User: Which surface of the target does this nanobody cover?

Model: It covers one face of a helix and the neighboring strand of RaiA, a ribosome-associated translation inhibitor from Rikenellaceae. Every structure and verdict on binding here comes from calculation, not experiment.

User: Here are the sequences, numbered sequentially rather than by an antibody scheme.

Target: MNVQIQSVKFDAGQQLLDFIQKKMDRLDRFVDERAGDVEVVLRLDPDSEKGNKVVVVSLHVPGSDIRVEERAFTFEEAIDNSMDVIKRQLEKAKAKFEK

Starting nanobody: QVQLQESGGGLVQPGGSLRLSCAASGSISSDNLMGWYRQAPGKQREPVAISTSVGLTYYAEPVKGRFTISRDNAQNKVYLQMNSLKPEDTAVYYCWLKEILTDSNSWGQGTQVTVSS

Predicted starting complex, target first:
Amino acid sequence: MNVQIQSVKFDAGQQLLDFIQKKMDRLDRFVDERAGDVEVVLRLDPDSEKGNKVVVVSLHVPGSDIRVEERAFTFEEAIDNSMDVIKRQLEKAKAKFEK
Amino acid sequence: QVQLQESGGGLVQPGGSLRLSCAASGSISSDNLMGWYRQAPGKQREPVAISTSVGLTYYAEPVKGRFTISRDNAQNKVYLQMNSLKPEDTAVYYCWLKEILTDSNSWGQGTQVTVSS
């Protein structure tokens, strides 16, 4: 899976980039290995009391254009939250159609 | 609470098209599913198409390639474009919304779709 990570107006540390790459490489388990490119945008939003780390994850799979935005006190938490949202929505939606 | 209002049903000939619309109002969490179920006379209500708030889409096998679900998250609306309609598609179509964190379901009142020559 090709993962493109962009940080807006700051330099992300290598440990964070490696963390994101590893998490995104696991998306194939959720989307049946048909995912193409994954884009991850990291943003700081200094005016929020609910955490100032914002992550936007975008990917294209056959039949779907997925975009999720999460905010947290760390980028790692926001990434984990985005994965949880995708997983929950995928599981709940697929269950409606499985026999 | 969440209220759903459908529109766009009607009578069409086989091979025709209809576009269903559903508007959701009220307080809606961001982690949700919206979509369409249908119920034909004498049958159980069945899922037709689902769109998740992050953009995942799923279809029942009989409608794949003929129906397209789309969603406007900013306005909390969902649409079902139904092409190449068949008599077997005749049913009451219900808009449906599920909020995942509360495990709550909301249903519209239904709109009749009739496909007959």
């Amino acid at each position: 899976m090709n993962v493109q990570i962009q940080s807006v107006k700051f330099d992300a540390g290598q440990q964070l980039l490696d963390f994101i790459q590893k998490k995104m490489d696991r998306l194939d388990r959720f989307v049946d290995e048909r995912a193409g490119d994954v884009e991850v945008v990291l943003r700081l939003d200094p005016d929020s009391e609910k955490g100032n780390k914002v992550v936007v994850v975008s990917l294209h799979v056959p039949g779907s254009d997925i975009r999720v935005e999460e905010r947290a006190f760390t980028f790692e938490e926001a990434i984990d939250n985005s994965m949880d949202v995708i997983k929950r929505q995928l599981e709940k939606a697929k269950a409606k159609f499985e026999k | 609470q969440v209220q759903l209002q459908e529109s766009g049903g009607g009578l069409v000939q086989p091979g025709g098209s209809l576009r269903l619309s559903c508007a959701a109002s009220g307080s809606i969490s961001s982690d949700n599913l919206m979509g369409w179920y249908r119920q034909a006379p004498g049958k159980q209500r069945e899922p037709v198409a689902i769109s998740t708030s992050v953009g995942l889409t799923y279809y029942a096998e009989p409608v794949k390639g003929r129906f397209t679900i789309s969603r406007d998250n900013a306005q909390n609306k969902v649409y079902l474009q139904m092409n190449s309609l068949k008599p077997e598609d005749t049913a009451v179509y219900y808009c449906w919304l599920k909020e995942i964190l509360t495990d709550s379901n909301s249903w519209g009142q239904g709109t009749q779709v009739t496909v007959s020559s």

What happens with Y58I and I100L?

Model: In the binder, CDR2's Y58 rests on target A93, K94 and F97, and CDR3's I100 on target R88, Q89 and K92. The variant is predicted to bind better and becomes the parent sequence, the best so far, against which the next changes are judged. I58 keeps the same partners, while L100 loses target R88. A compact side chain may suit position 58, but neither change is tested alone.

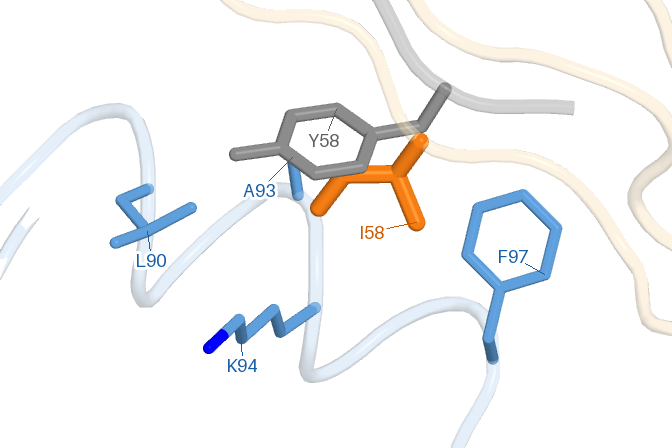
Y58I beside target L90, A93, K94 and F97, with the old side chain gray, the new one orange and target residues blue. Only one of the repeated predictions is pictured each time, with dashes for its possible hydrogen bonds; the description keeps to bonds found in a majority of the models.

User: What about D31E?

Model: D31, in CDR1, forms a salt bridge with target R88 and a hydrogen bond to Q89. The variant ranks higher, so E31 is carried forward. It keeps both interactions and reaches target V85. The extra methylene probably adds packing that outweighs small contact losses elsewhere.

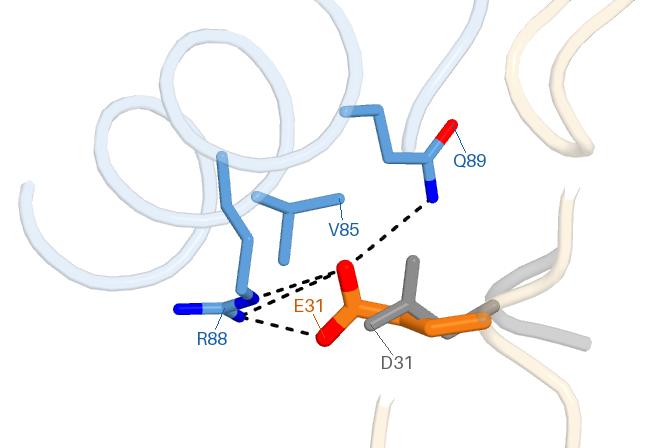
D31E with target V85, R88 and Q89.

User: And L100Y?

Model: L100 lies against target Q89 and K92. The calculation strongly disfavors this change. Tyrosine trades target Q89 for R88, and binder E31 loses target V85. The ring may be too bulky, though these shifts hardly explain so large a drop.

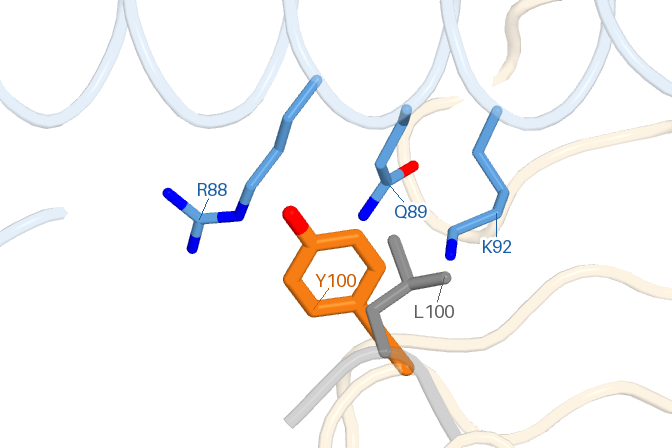
L100Y with target R88, Q89 and K92.

User: How does V54I fare?

Model: V54, in CDR2, touches target I66, V68 and Q89, and its backbone hydrogen-bonds to R67 and Q89. The ranking is about level, so valine stays. Isoleucine adds target V85 and I86, suggesting that there is room to spare but little reward for filling it.

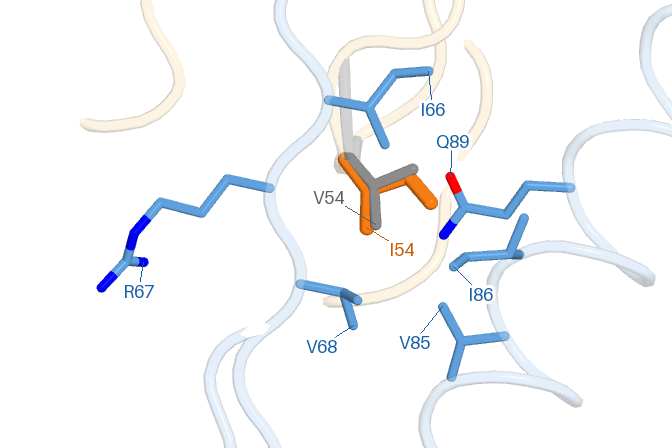
V54I with target I66, V68, V85, I86 and Q89.

User: What does Y59M do?

Model: Y59 only grazes target F97. Predicted binding is essentially unchanged, and the parent sequence stands. Methionine is just as peripheral, which probably explains the indifference.

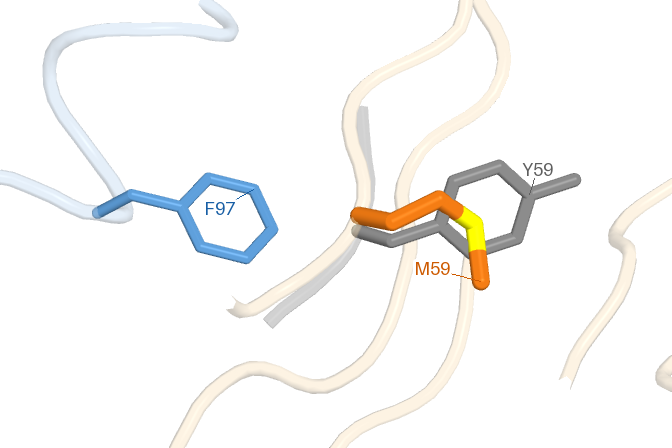
Y59M near target F97.

User: And E31D with G55S?

Model: E31 engages target V85, R88 and Q89, while G55 skims the strand at S64 to I66. This variant ranks far lower, with no reliable placement on the target. Since D31 docked earlier in an otherwise identical sequence, suspicion falls on serine. The loop may need a backbone shape that glycine adopts more easily.

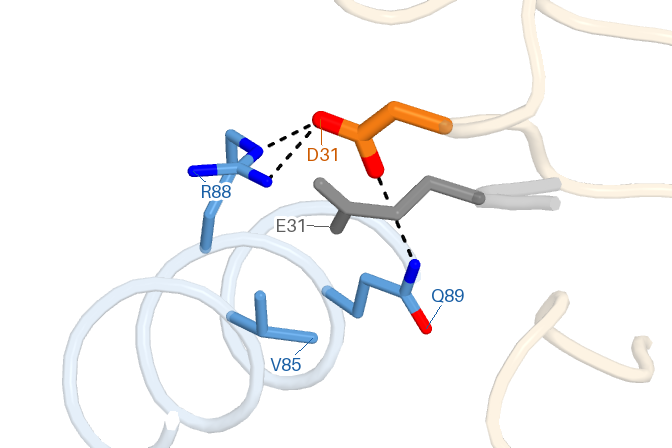
E31D with target V85, R88 and Q89.

User: What about I50Y and I58R?

Model: Both isoleucines touch target F97, with I50 also on K96 and I58 on A93 and K94. The pair is predicted to bind much worse, and its position is uncertain. Tyrosine may crowd the patch, or arginine may be repelled by the target's lysines.

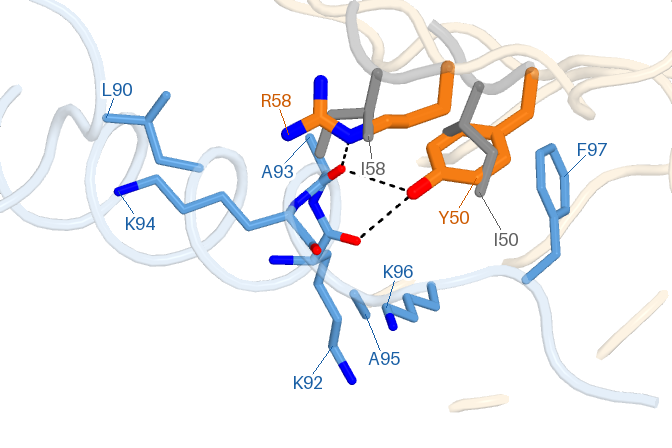
I50Y and I58R with target A93, K94, K96 and F97.

User: Suppose E31W, I50M and G55Y come together?

Model: E31 pairs with target R88, I50 covers target K96 and F97, and G55 borders the strand. The combination is heavily disfavored, and the calculation finds no dependable complex. Lost charge pairing and added bulk are both plausible causes.

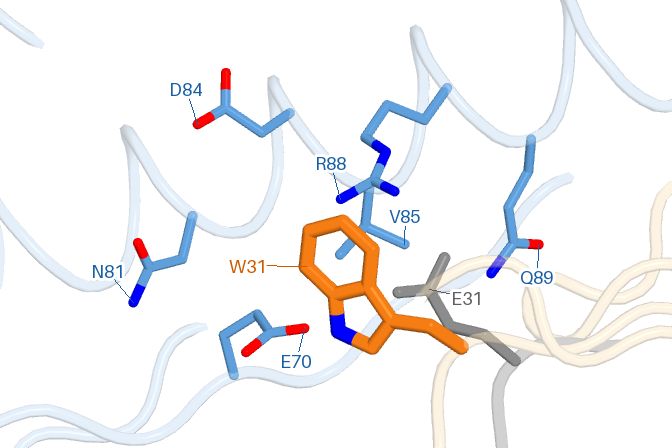
E31W with target V85, R88 and Q89.

User: How about T52S, V54G and I58Y?

Model: T52 touches and hydrogen-bonds to target Q89, V54 sits on target I66 and V68, and I58 meets target F97. The ranking falls steeply, and the binding geometry is unresolved. Tyrosine at 58 docked in the starting design, so lost packing at 52 or 54 seems likelier to matter.

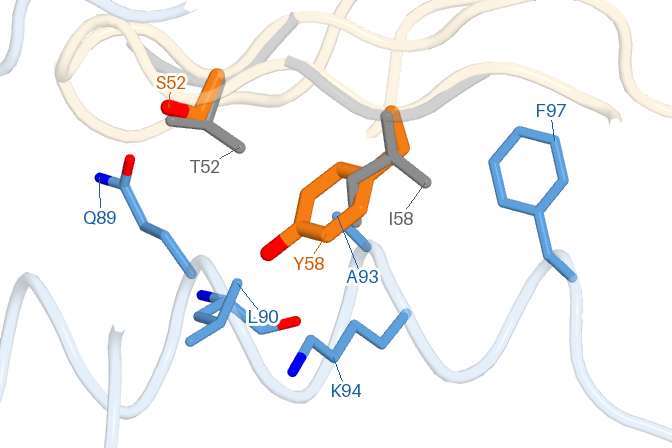
I58Y and T52S on the parent pose, with target Q89, A93, K94 and F97.

User: And E31A, N32M and S53N?

Model: All three sit by target Q89: E31 and S53 hydrogen-bond to it, and N32 brushes it. Predicted binding is far worse, without a trustworthy pose. Alanine cannot pair with target R88, and asparagine may disturb the hydrogen bonding, but their effects cannot be separated.

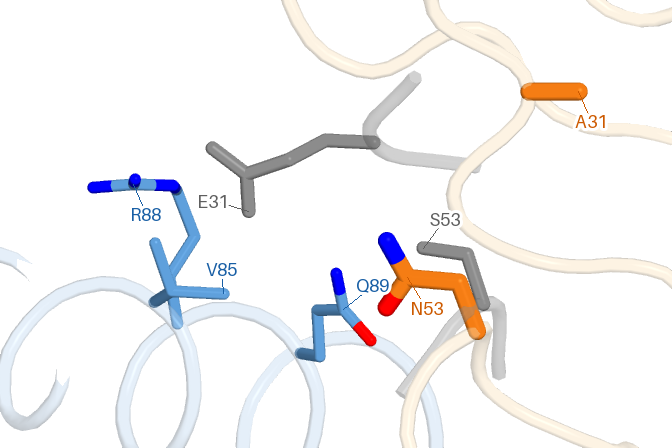
E31A and S53N on the parent pose, with target V85, R88 and Q89.

User: What follows from T52S with L100S?

Model: Both original residues contact target Q89, and L100 also reaches K92. The variant ranks much lower. S52 keeps its contacts, but S100 hardly reaches the helix, and binder E31 loses its hydrogen bond to target Q89. Lost nonpolar packing is a likely cause, despite a new salt bridge from binder D103 to target K92.

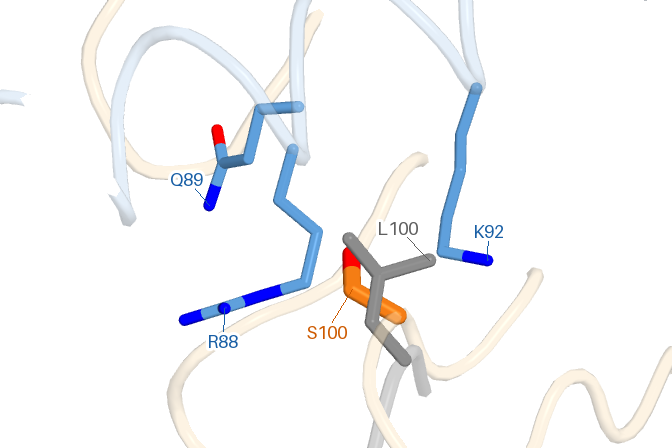
L100S with target R88, Q89 and K92.

User: What about E31D, W96D and K98D?

Model: E31 meets target V85, R88 and Q89. The binder's W96 and K98, in CDR3, both lie against the target's K96, putting two positive charges close together. The variant is predicted to bind worse. Both CDR3 aspartates form salt bridges with target K96, and D98 with K92 too, while D31 loses target V85. Exposed charge pairs may not repay the lost packing.

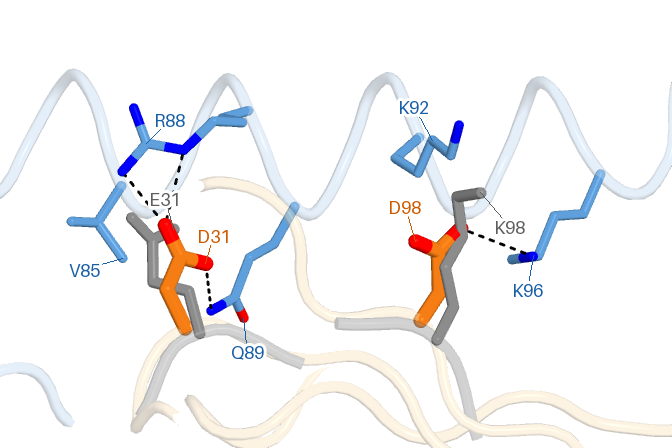
E31D and K98D with target V85, R88, Q89, K92 and K96.

User: And E31D, T52L and V54T?

Model: E31 and T52 hydrogen-bond to target Q89, and V54 rests on target I66 and V68. The calculation disfavors the trio by a wide margin and cannot place it with confidence. Leucine removes a hydrogen-bonding hydroxyl, while threonine brings one to a nonpolar patch, and either could hurt.

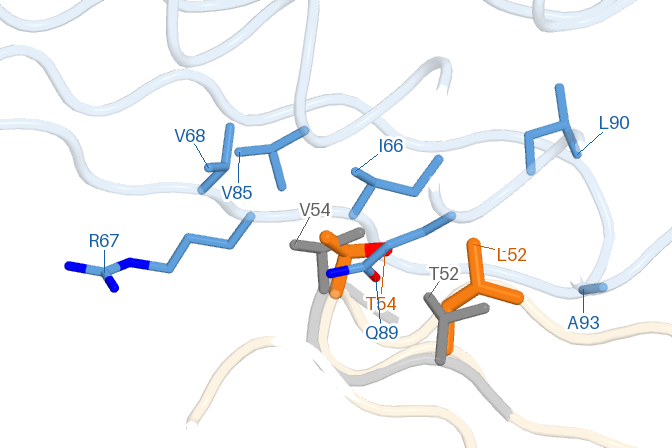
V54T and T52L on the parent pose, with target I66, V68 and Q89.

User: How do L56F, T57V and L100I fare?

Model: L56 touches target I66, Q89 and L90, T57 hydrogen-bonds to target G63 and S64, and L100 contacts target Q89 and K92. The calculation favors this variant, making it the parent sequence. F56 gives up target Q89 but gains A93 and K94, V57 keeps only the backbone bond to target S64, and I100 swaps target K92 for R88. The ring may fill the space between strand and helix better, though the credit cannot be assigned.

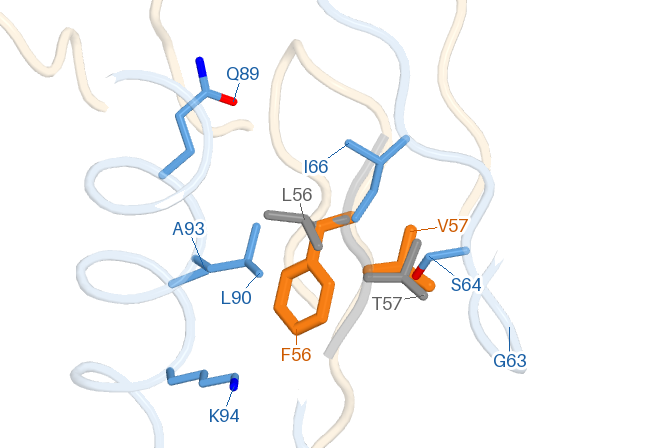
L56F and T57V with target G63, S64, I66, L90, A93 and K94.

User: What about V54G with F56L?

Model: Both residues lean on target I66, with V54 also on V68 and F56 on L90, A93 and K94. The pair ranks far lower and has no settled pose. Leucine at 56 docked before, so glycine is the likelier cause, removing packing and perhaps loosening the loop.

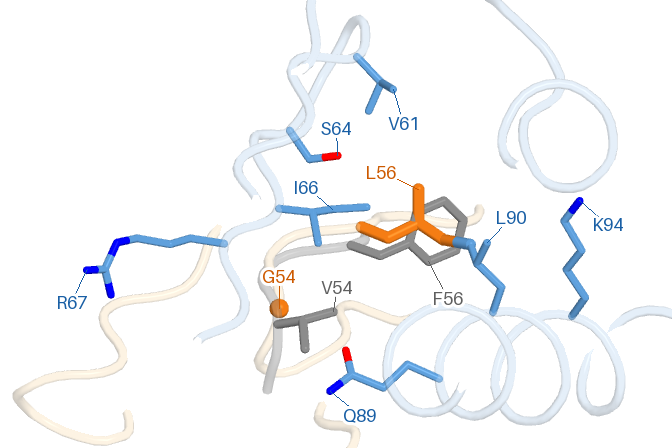
F56L and V54G with target I66, R67, Q89, L90 and K94.

User: And L33P?

Model: L33, in CDR1, rests against target K92 and A93. This change is predicted to bind far worse, leaving the placement in doubt. Proline has less reach and no backbone NH, so it may both weaken packing and distort the binder.

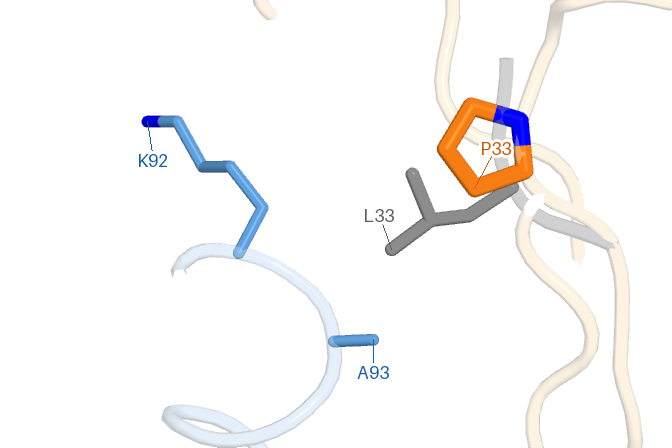
L33P on the parent pose, with target K92 and A93.

User: What do T52I and L101F do?

Model: T52 hydrogen-bonds to target Q89, while L101 lightly touches target R88. The ranking drops sharply, and no convincing complex emerges. As with leucine, isoleucine at 52 lacks the hydroxyl, which may matter, although F101 could contribute.

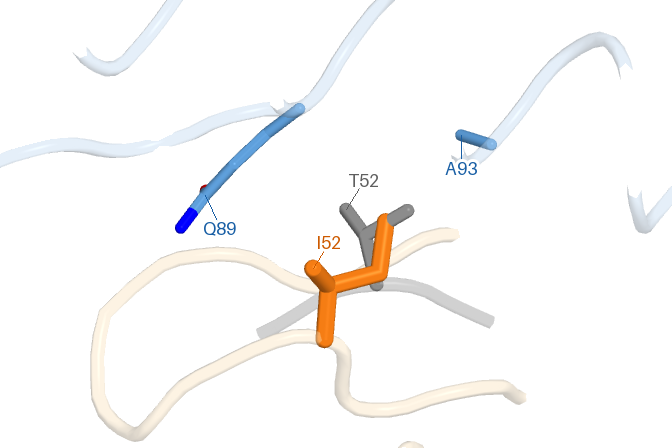
T52I with target Q89 and A93.

User: How about F56Y?

Model: F56 nestles among target I66, L90, A93 and K94. The variant ranks about the same, so phenylalanine stays. Tyrosine has the same partners, and its hydroxyl appears to add little.

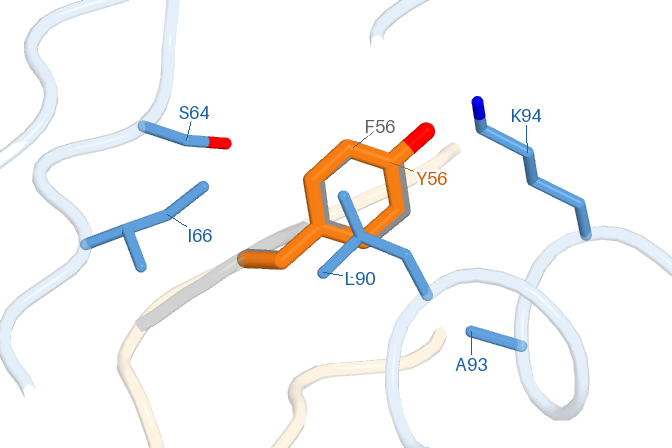
F56Y with target S64, I66, L90, A93 and K94.

User: Which design is best overall?

Model: The one carrying D31E, L56F, T57V and Y58I, with position 100 back at isoleucine. It ranks far above the start, and its predicted interface is confident.

Final nanobody: QVQLQESGGGLVQPGGSLRLSCAASGSISSENLMGWYRQAPGKQREPVAISTSVGFVIYAEPVKGRFTISRDNAQNKVYLQMNSLKPEDTAVYYCWLKEILTDSNSWGQGTQVTVSS

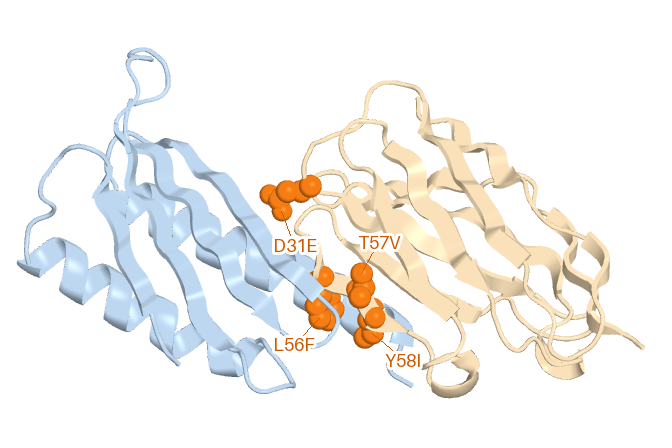
The final complex, with the target pale blue, the binder pale orange and side chains that differ from the start as orange spheres.

User: What does this target want from a binder?

Model: The predictions favor nonpolar packing around a polar center. At that center, binder T52 and S53 hydrogen-bond to target Q89, so small hydroxyl side chains fit, while binder 31 reaches target R88 and V85 best as glutamate.

Around it, they favor valine or isoleucine at binder 54 against target I66 and V68, and an aromatic ring at 56 against target I66, L90 and A93. Isoleucines at 50 and 58 cover target F97, L33 meets target K92 and A93, and isoleucine or leucine suits 100. The backbone at binder 54 and 57 bonds to the target's strand.

They disfavor proline at 33 and tyrosine at 100. On weaker evidence from combined changes, they also argue against replacing G55, glycine at 54, larger nonpolar residues at 52, serine at 100, and trading the binder's W96 and K98 for acids, even when salt bridges form.